# Shaping a nanobody against a Streptomyces anti-sigma factor antagonist

The site on this Streptomyces anti-sigma factor antagonist poses a problem of mixed chemistry. Its largely helical surface sets leucines and a valine among serines, threonines, a histidine and an arginine, so a binder must cover greasy side chains without stranding polar ones.

Target sequence: MTTHEGVPVVRLHGDLDEENVHDLDRLLAAAAAEGSTRTVVDLSRAHFVDSSVLHALLDAHAAHERAGAVLVLAGPLHVPVRRLFEVTGTAPAFRMADSLEAAITW

Starting nanobody: EVQLVESGGGVVQPGGSLRLSCAASGFTSSDTIDYWYRQAAGIERELIATILWFGWTNYVDSVKGRFTISRDNSENTMYLQMNSLRAEDTGLYYCARIVMDDVDVAYWGQGTLVTVSS

The two are predicted to dock like this:
């Protein structure tokens, strides 16, 4: 996890599945604990997202909303990842930006 | 082998309630996306509600607050509770399922008819 202009950024790489979900949950909880009003999850380098990672992202979105904060997903999304969000119908539930810079300034 | 079977449709007056059921059989994975669609005469099939295996839900605006999708994983059954029914809710209601292992394949039930009339 890094910080860009005071905004926590969690960057995800490669194929993301349940073996990664505990690390993702820990990073997102740490970002929320820092008291930030915005957290960015950068998916531009993620090639695959599975059901457990999707679940973790939706949980993190809900946790941010309860805290009065915003979770933003940053693209551009690779085709398999975009398809996952489209098929599940979850794309409209997230705040999605076309780039990391757009997500930081959301 | 794999099958989705709807039940619970019928005739109801405006303002009334119905509960639809969709029984699933033959599926080996519980990581599924479940849907309710409806189709009125002369109109394309419309997605109205979605539920994921861990309980996340979404609705179209026209049913939000009136309809509730739910699922019972131990019974392999999903439900649609429909309250405050209106004449425009009349149509054939389908359940559908996608398994996360192969999101390109959708399974459909046969449909159950809901008629809202006085």
């Amino acid at each position: 996890m890094t910080t860009h202009e005071g905004v926590p950024v969690v960057r995800l790489h490669g194929d993301l599945d349940e073996e990664n979900v505990h690390d993702l949950d820990r990073l997102l909880a740490a970002a929320a604990a820092e008291g930030s009003t915005r957290t960015v999850v950068d998916l531009s380098r993620a090639h695959f997202v599975d059901s457990s990672v999707l679940h973790a992202l939706l949980d993190a979105h809900a946790a941010h909303e309860r805290a009065g904060a915003v979770l933003v997903l940053a693209g551009p999304l690779h085709v398999p990842v975009r398809r996952l969000f489209e098929v599940t119908g979850t794309a409209p539930a997230f705040r999605m930006a076309d780039s990391l810079e757009a997500a930081i300034t959301w | 082998e794999v099958q989705l079977v709807e039940s619970g449709g019928g005739v109801v007056q405006p303002g009334g309630s119905l509960r639809l059921s969709c029984a699933a059989s033959g599926f080996t994975s519980s990581d599924t996306i479940d849907y309710w669609y409806r189709q009125a005469a002369g109109i394309e099939r419309e997605l109205i509600a979605t539920i994921l295996w861990f309980g996340w839900t979404n609705y179209v605006d026209s049913v939000k607050g009136r309809f509730t999708i739910s699922r019972d994983n131990s019974e392999n059954t999903m439900y649609l509770q429909m309250n405050s029914l209106r004449a425009e809710d009349t149509g054939l209601y389908y359940c559908a399922r996608i398994v996360m292992d192969d999101v390109d394949v959708a399974y459909w039930g046969q449909g159950t008819l809901v008629t809202v009339s006085s």

Every structure here is computed, and every binding outcome is inferred from those models rather than measured. Numbering is sequential along each chain and follows no antibody scheme. Each variant edits the best nanobody so far, called the template.

## Proline in place of Asp31, and tyrosines in place of Leu52, Trp53 and Phe54

Asp31 in CDR1 and Trp53 in CDR2 both meet target Ser51. The binder's Phe54 rests on target His55 and Leu58, while its Leu52 grazes nearby leucines and threonines. Against the template, this variant likely loses heavily on binding. No reliable pose emerges, so the edits cannot be judged separately.

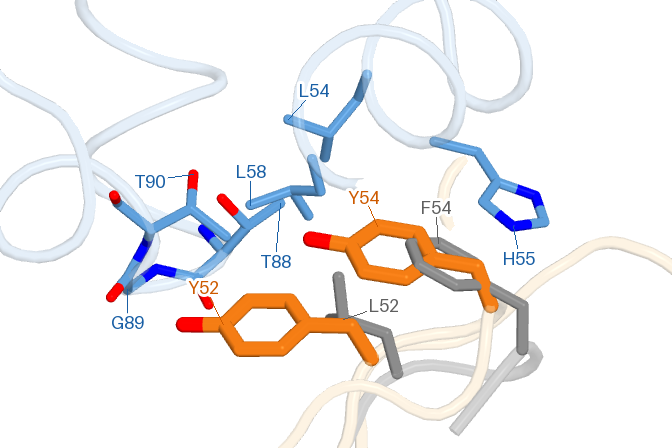
Tyrosines in place of Phe54 and Leu52, overlaid on the template's pose near target His55 and Leu58, with old side chains gray, new ones orange and target residues blue. In every panel, a dashed line is a polar contact in that particular model; the text follows the consensus of the predictions, so the two can differ.

## Glutamine in place of Ile33, arginine in place of Trp53

Ile33 lies against target Thr88, and Trp53 against target Ser51. The variant is probably far looser than the template. Its placement is uncertain, but burying these polar groups could be costly.

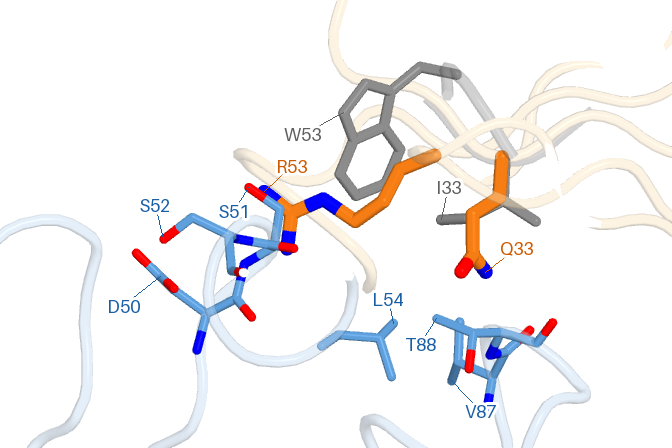
Arginine in place of Trp53 and glutamine in place of Ile33, overlaid on the template's pose near target Ser51 and Thr88.

## Glycine in place of Leu52, tyrosine in place of Trp56, isoleucine in place of Val103, threonine in place of Asp104

Leu52 skims the surface, while Trp56 covers target Leu58, Gly89, Thr90 and Ala93. In CDR3, Val103 touches target Val87 and Asp104 pairs with target Arg83. Predicted affinity is sharply reduced. There is no dependable pose, though neutral threonine cannot keep a salt bridge.

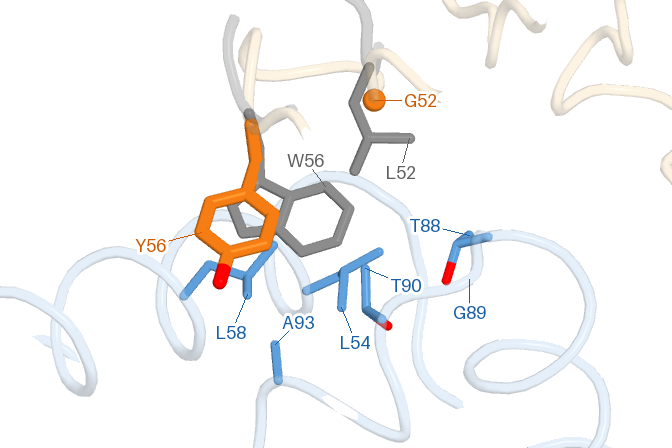
Tyrosine in place of Trp56 and glycine in place of Leu52, overlaid on the template's pose near target Leu58 and Thr90.

## Glutamate in place of Asp31, isoleucine in place of Thr50, arginine in place of Trp53, leucine in place of Ile98

Asp31 and Trp53 share target Ser51, Thr50 brushes target Thr88, and Ile98 sits on target Val87. Given these edits, expected binding is greatly diminished. The complex is too uncertain to show why.

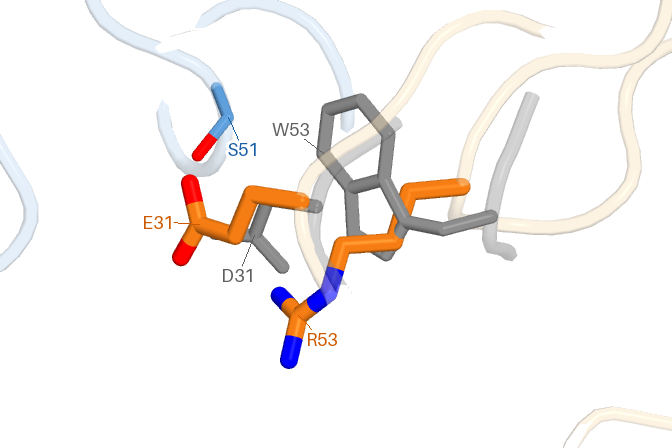
Arginine in place of Trp53 and glutamate in place of Asp31, overlaid on the template's pose near target Ser51.

## Threonine in place of Ile33, tyrosine in place of Leu52

Ile33 contacts target Thr88, and Leu52 just reaches target Leu54, Leu58, Thr88 and Thr90. This variant's modelled binding is much weaker than the template's. No clear pose forms; crowding by the larger ring is one possibility.

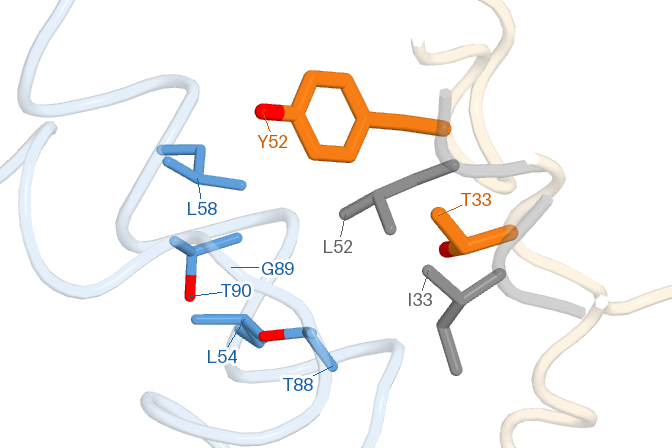
Tyrosine in place of Leu52 and threonine in place of Ile33, near target Leu58, Thr88 and Thr90.

## Glutamate in place of Asp101, isoleucine in place of Val103

Asp101 has no consistent partner, and Val103 touches only target Val87. These edits probably leave the nanobody binding more tightly, and both enter the template. Ile103 spans target Arg83, Leu84 and Val87, while Glu101 stays unengaged. Isoleucine's extra carbon plausibly extends the hydrophobic contact, though neither edit is tested alone.

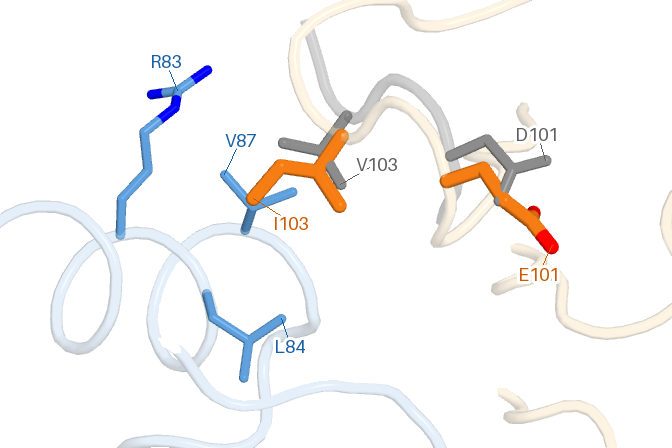
Isoleucine in place of Val103 and glutamate in place of Asp101, with target Arg83, Leu84 and Val87.

## Threonine in place of Asp31

Asp31 touches and hydrogen-bonds to target Ser51. The variant likely ties on binding, so the template stands. Thr31 keeps the contact without the hydrogen bond, suggesting that this bond adds little.

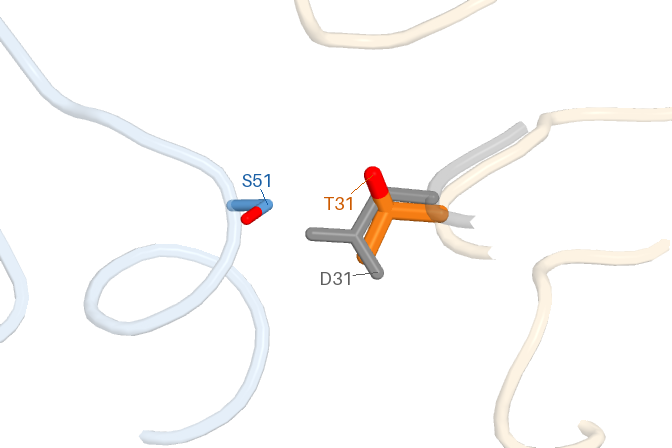
Threonine in place of Asp31, beside target Ser51.

## Tryptophan in place of Leu52, arginine in place of Trp53, asparagine in place of Phe54, glutamine in place of Ile103

The CDR2 residues cover target Thr90, Ser51, His55 and Leu58, and Ile103 lies across target Arg83, Leu84 and Val87. This variant is probably much looser than the template. It has no trustworthy pose, but trading hydrophobic side chains for polar ones may strip away packing.

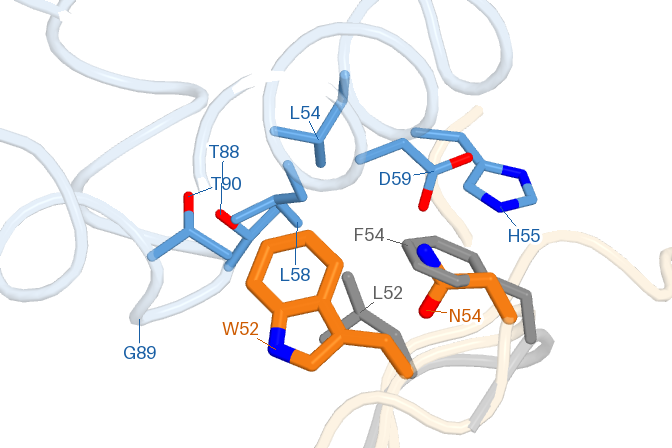
Tryptophan in place of Leu52 and asparagine in place of Phe54, overlaid on the template's pose near target His55, Leu58 and Thr90.

## Tyrosine in place of Trp53

Trp53 leans on target Ser51. Predicted affinity improves, and the edit is carried forward. Tyr53 makes no lasting contact itself, but Leu52 now meets target Thr88 and the binder's Phe54 reaches target Leu54. Some packing on target Ser51, Leu84 and Ala93 is lost. The smaller ring may let CDR2 settle better.

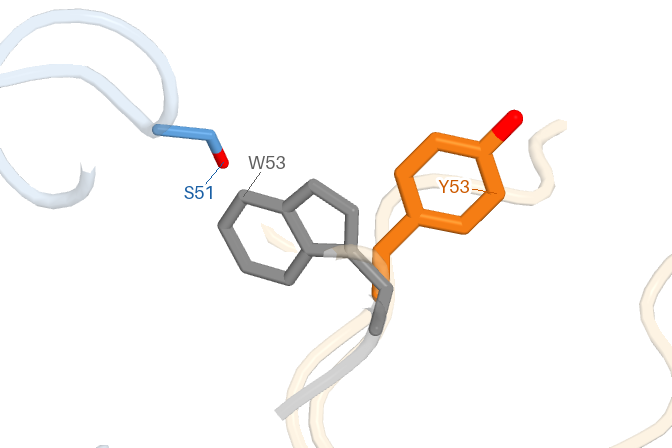
Tyrosine in place of Trp53, near target Ser51.

## Valine in place of Tyr35, tyrosine in place of Trp56

Tyr35 hydrogen-bonds to the backbone of target Val87, and Trp56 covers target Leu58, Gly89 and Thr90. With these edits, binding is expected to fall steeply. Val35 loses contact and Tyr56 gives up target Gly89, although the binder's Asn58 now bonds to that glycine's backbone. Both replacements may simply be too small.

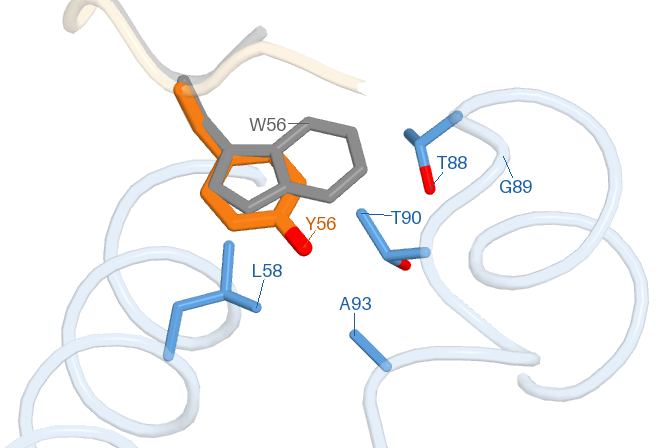
Tyrosine in place of Trp56, near target Leu58, Gly89 and Thr90.

## Phenylalanine in place of Tyr35, serine in place of Phe54

Tyr35 bonds to the target's backbone, and Phe54 lies on target Leu54, His55 and Leu58. Computed binding for this variant is far weaker than the template's. The pose is unresolved, but one edit removes a bonding hydroxyl and the other a packing ring, and either could matter.

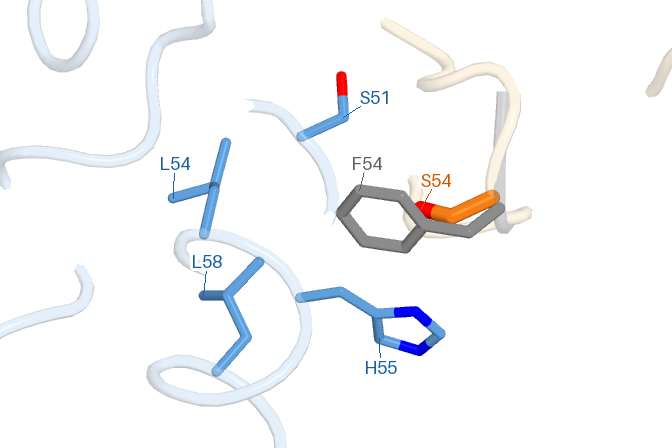
Serine in place of Phe54, overlaid on the template's pose near target Leu54, His55 and Leu58.

## Arginine in place of Phe54, leucine in place of Met100, methionine in place of Ile103, tyrosine in place of Asp104

Phe54 covers that same patch, and Met100 reaches target Ser51, Leu84 and Thr88. Ile103 touches target Arg83 and Val87, while Asp104 pairs with that arginine. These edits probably leave the nanobody binding far less tightly. Arg54 meets target Ser52 and His55 but abandons the leucines, and Tyr104 touches target Arg83 without a salt bridge. New contacts from Leu100 to target Asp50, and from Met103 to target Pro80 and Leu84, apparently cannot compensate.

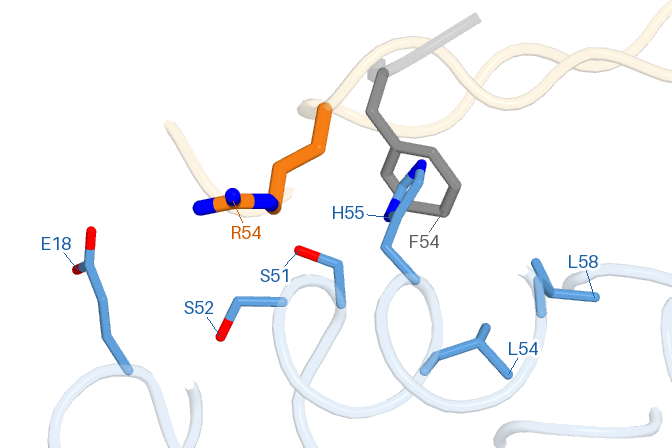
Arginine in place of Phe54, near target Ser52, His55 and Leu58.

## Glycine in place of Ile33, aspartate in place of Val99, glutamate in place of Asp104, lysine in place of Ala106

Ile33 touches target Thr88 and Asp104 pairs with target Arg83; Val99 and Ala106 have no regular partners. Against the template, this variant likely wins on binding, and all its edits are kept.

Glu104 preserves the salt bridge, while the other new residues make no stable contact. Tyr35 moves its hydrogen bond from the backbone of target Val87 to that of Thr88, and packs there as the binder's Leu52 lets go. Tyr53 takes over Asp31's bond to target Ser51. Glycine may make room for these tyrosines, but no edit can be credited individually.

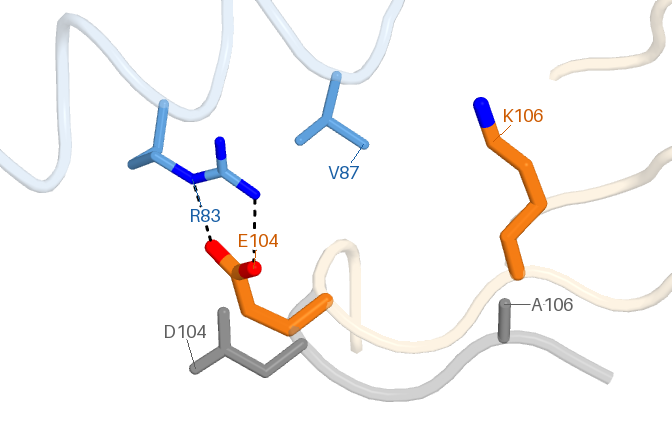
Glutamate in place of Asp104 and lysine in place of Ala106, with target Arg83 and Val87.

## Valine in place of Phe54

Phe54 bridges target His55 and Leu58. The variant is probably far looser than the template. Val54 keeps only the histidine, and the bond to target Ser51 passes from Tyr53 back to Asp31. Valine is hydrophobic but seems too short for this patch.

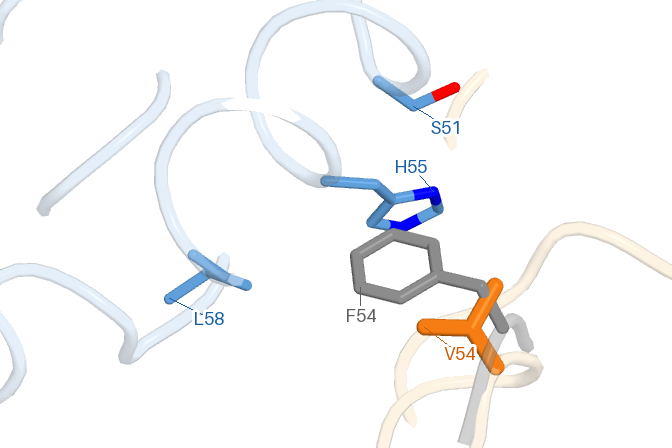
Valine in place of Phe54, near target His55 and Leu58.

## Tryptophan in place of Tyr53, aspartate in place of Glu104

Tyr53 hydrogen-bonds to target Ser51, and Glu104 pairs with target Arg83. With both starting residues restored, predicted affinity is greatly reduced. The salt bridge survives, and Trp53 touches the serine but leaves the hydrogen bond to Asp31. Losing tyrosine's hydroxyl may be responsible, although the shorter acid could contribute.

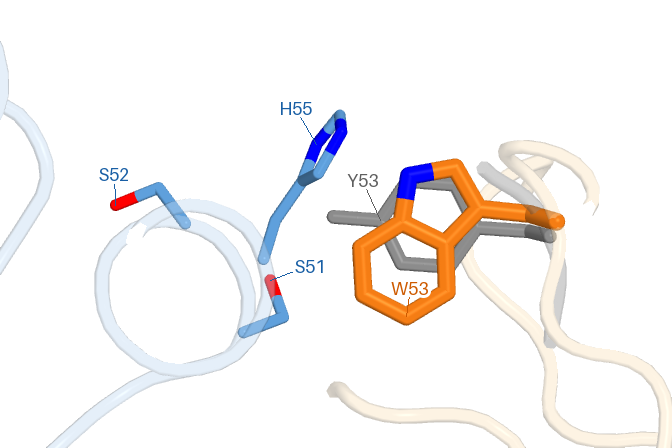
Tryptophan in place of Tyr53, near target Ser51, Ser52 and His55.

## Tyrosine in place of Phe54, leucine in place of Lys106

Phe54 rests on target His55 and Leu58, while Lys106 has no consistent partner. Given these edits, expected binding is much diminished. The nanobody shifts, bringing Tyr54 against target Leu58, His61 and Ala62, with a hydrogen bond to that histidine. Tyr53 loses target Ser51, Trp56 loses target Leu58, and Asp31 bonds to target His55 but nears the like-charged target Asp59. Lost contacts and repulsion plausibly outweigh the new bonds.

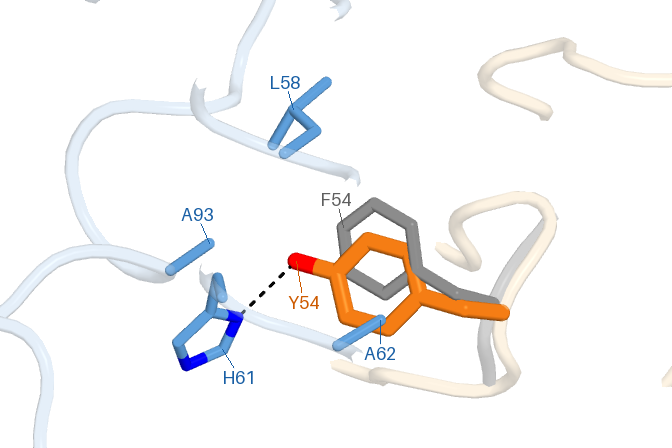
Tyrosine in place of Phe54, with the template overlaid on the new pose near target Leu58, His61 and Ala62.

## Tyrosine in place of Phe54

Here only the ring on target His55 and Leu58 changes. This variant's predicted binding is far weaker than the template's. Tyr54 keeps both contacts, yet Tyr53 again yields target Ser51 to Asp31. The added hydroxyl may be awkward to accommodate, though the contacts only partly explain so large a loss.

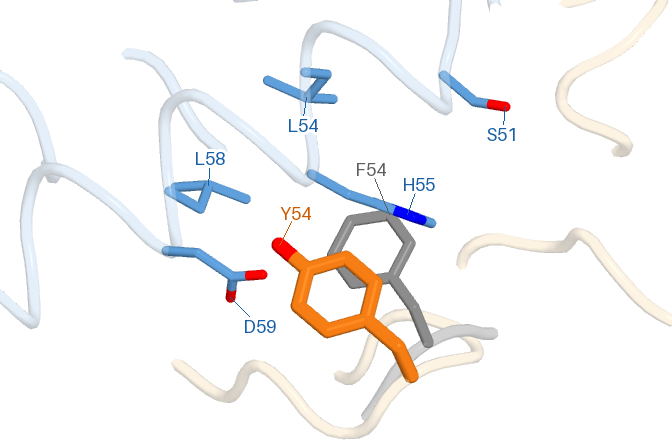
Tyrosine in place of Phe54, near target Ser51, His55 and Leu58.

## What the target wants

The best design is predicted to bind far better than the start. It carries Gly33, Tyr53, Asp99, Glu101, Ile103, Glu104 and Lys106, and its interface is modelled with confidence.

Final nanobody: EVQLVESGGGVVQPGGSLRLSCAASGFTSSDTGDYWYRQAAGIERELIATILYFGWTNYVDSVKGRFTISRDNSENTMYLQMNSLRAEDTGLYYCARIDMEDIEVKYWGQGTLVTVSS

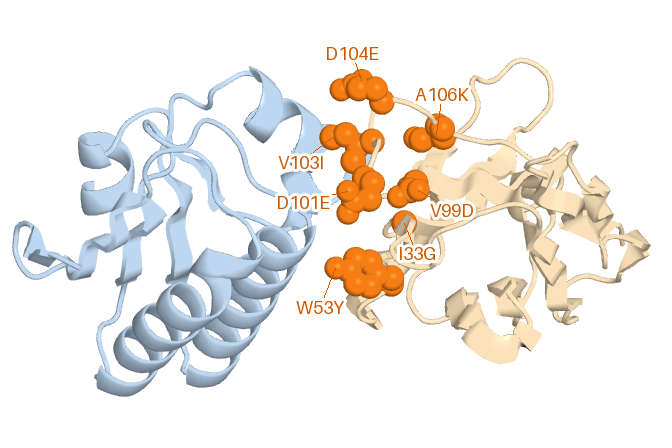
The final complex, with the target pale blue, the binder pale orange and side chains that differ from the start as orange spheres.

The predictions favor an aromatic CDR2 with closely fitted rings. The clearest case is Phe54 on target His55 and Leu58, where either valine or tyrosine alone is very costly. Tyrosine is preferred to tryptophan at binder position 53, where it can hydrogen-bond to target Ser51. Trp56 covers target Leu58, Thr90 and Ala93, and Tyr35 in CDR1 bonds to the backbone of target Thr88, though these two are altered only in combinations.

In CDR3, the models favor hydrophobic Ile98, Met100 and Ile103 over target Val87, Thr88 and Leu84, with an acid at position 104 facing target Arg83. They argue against changing Phe54 and, less certainly because the edits come in groups, against replacing Leu52, putting arginine at position 53 or removing that acid.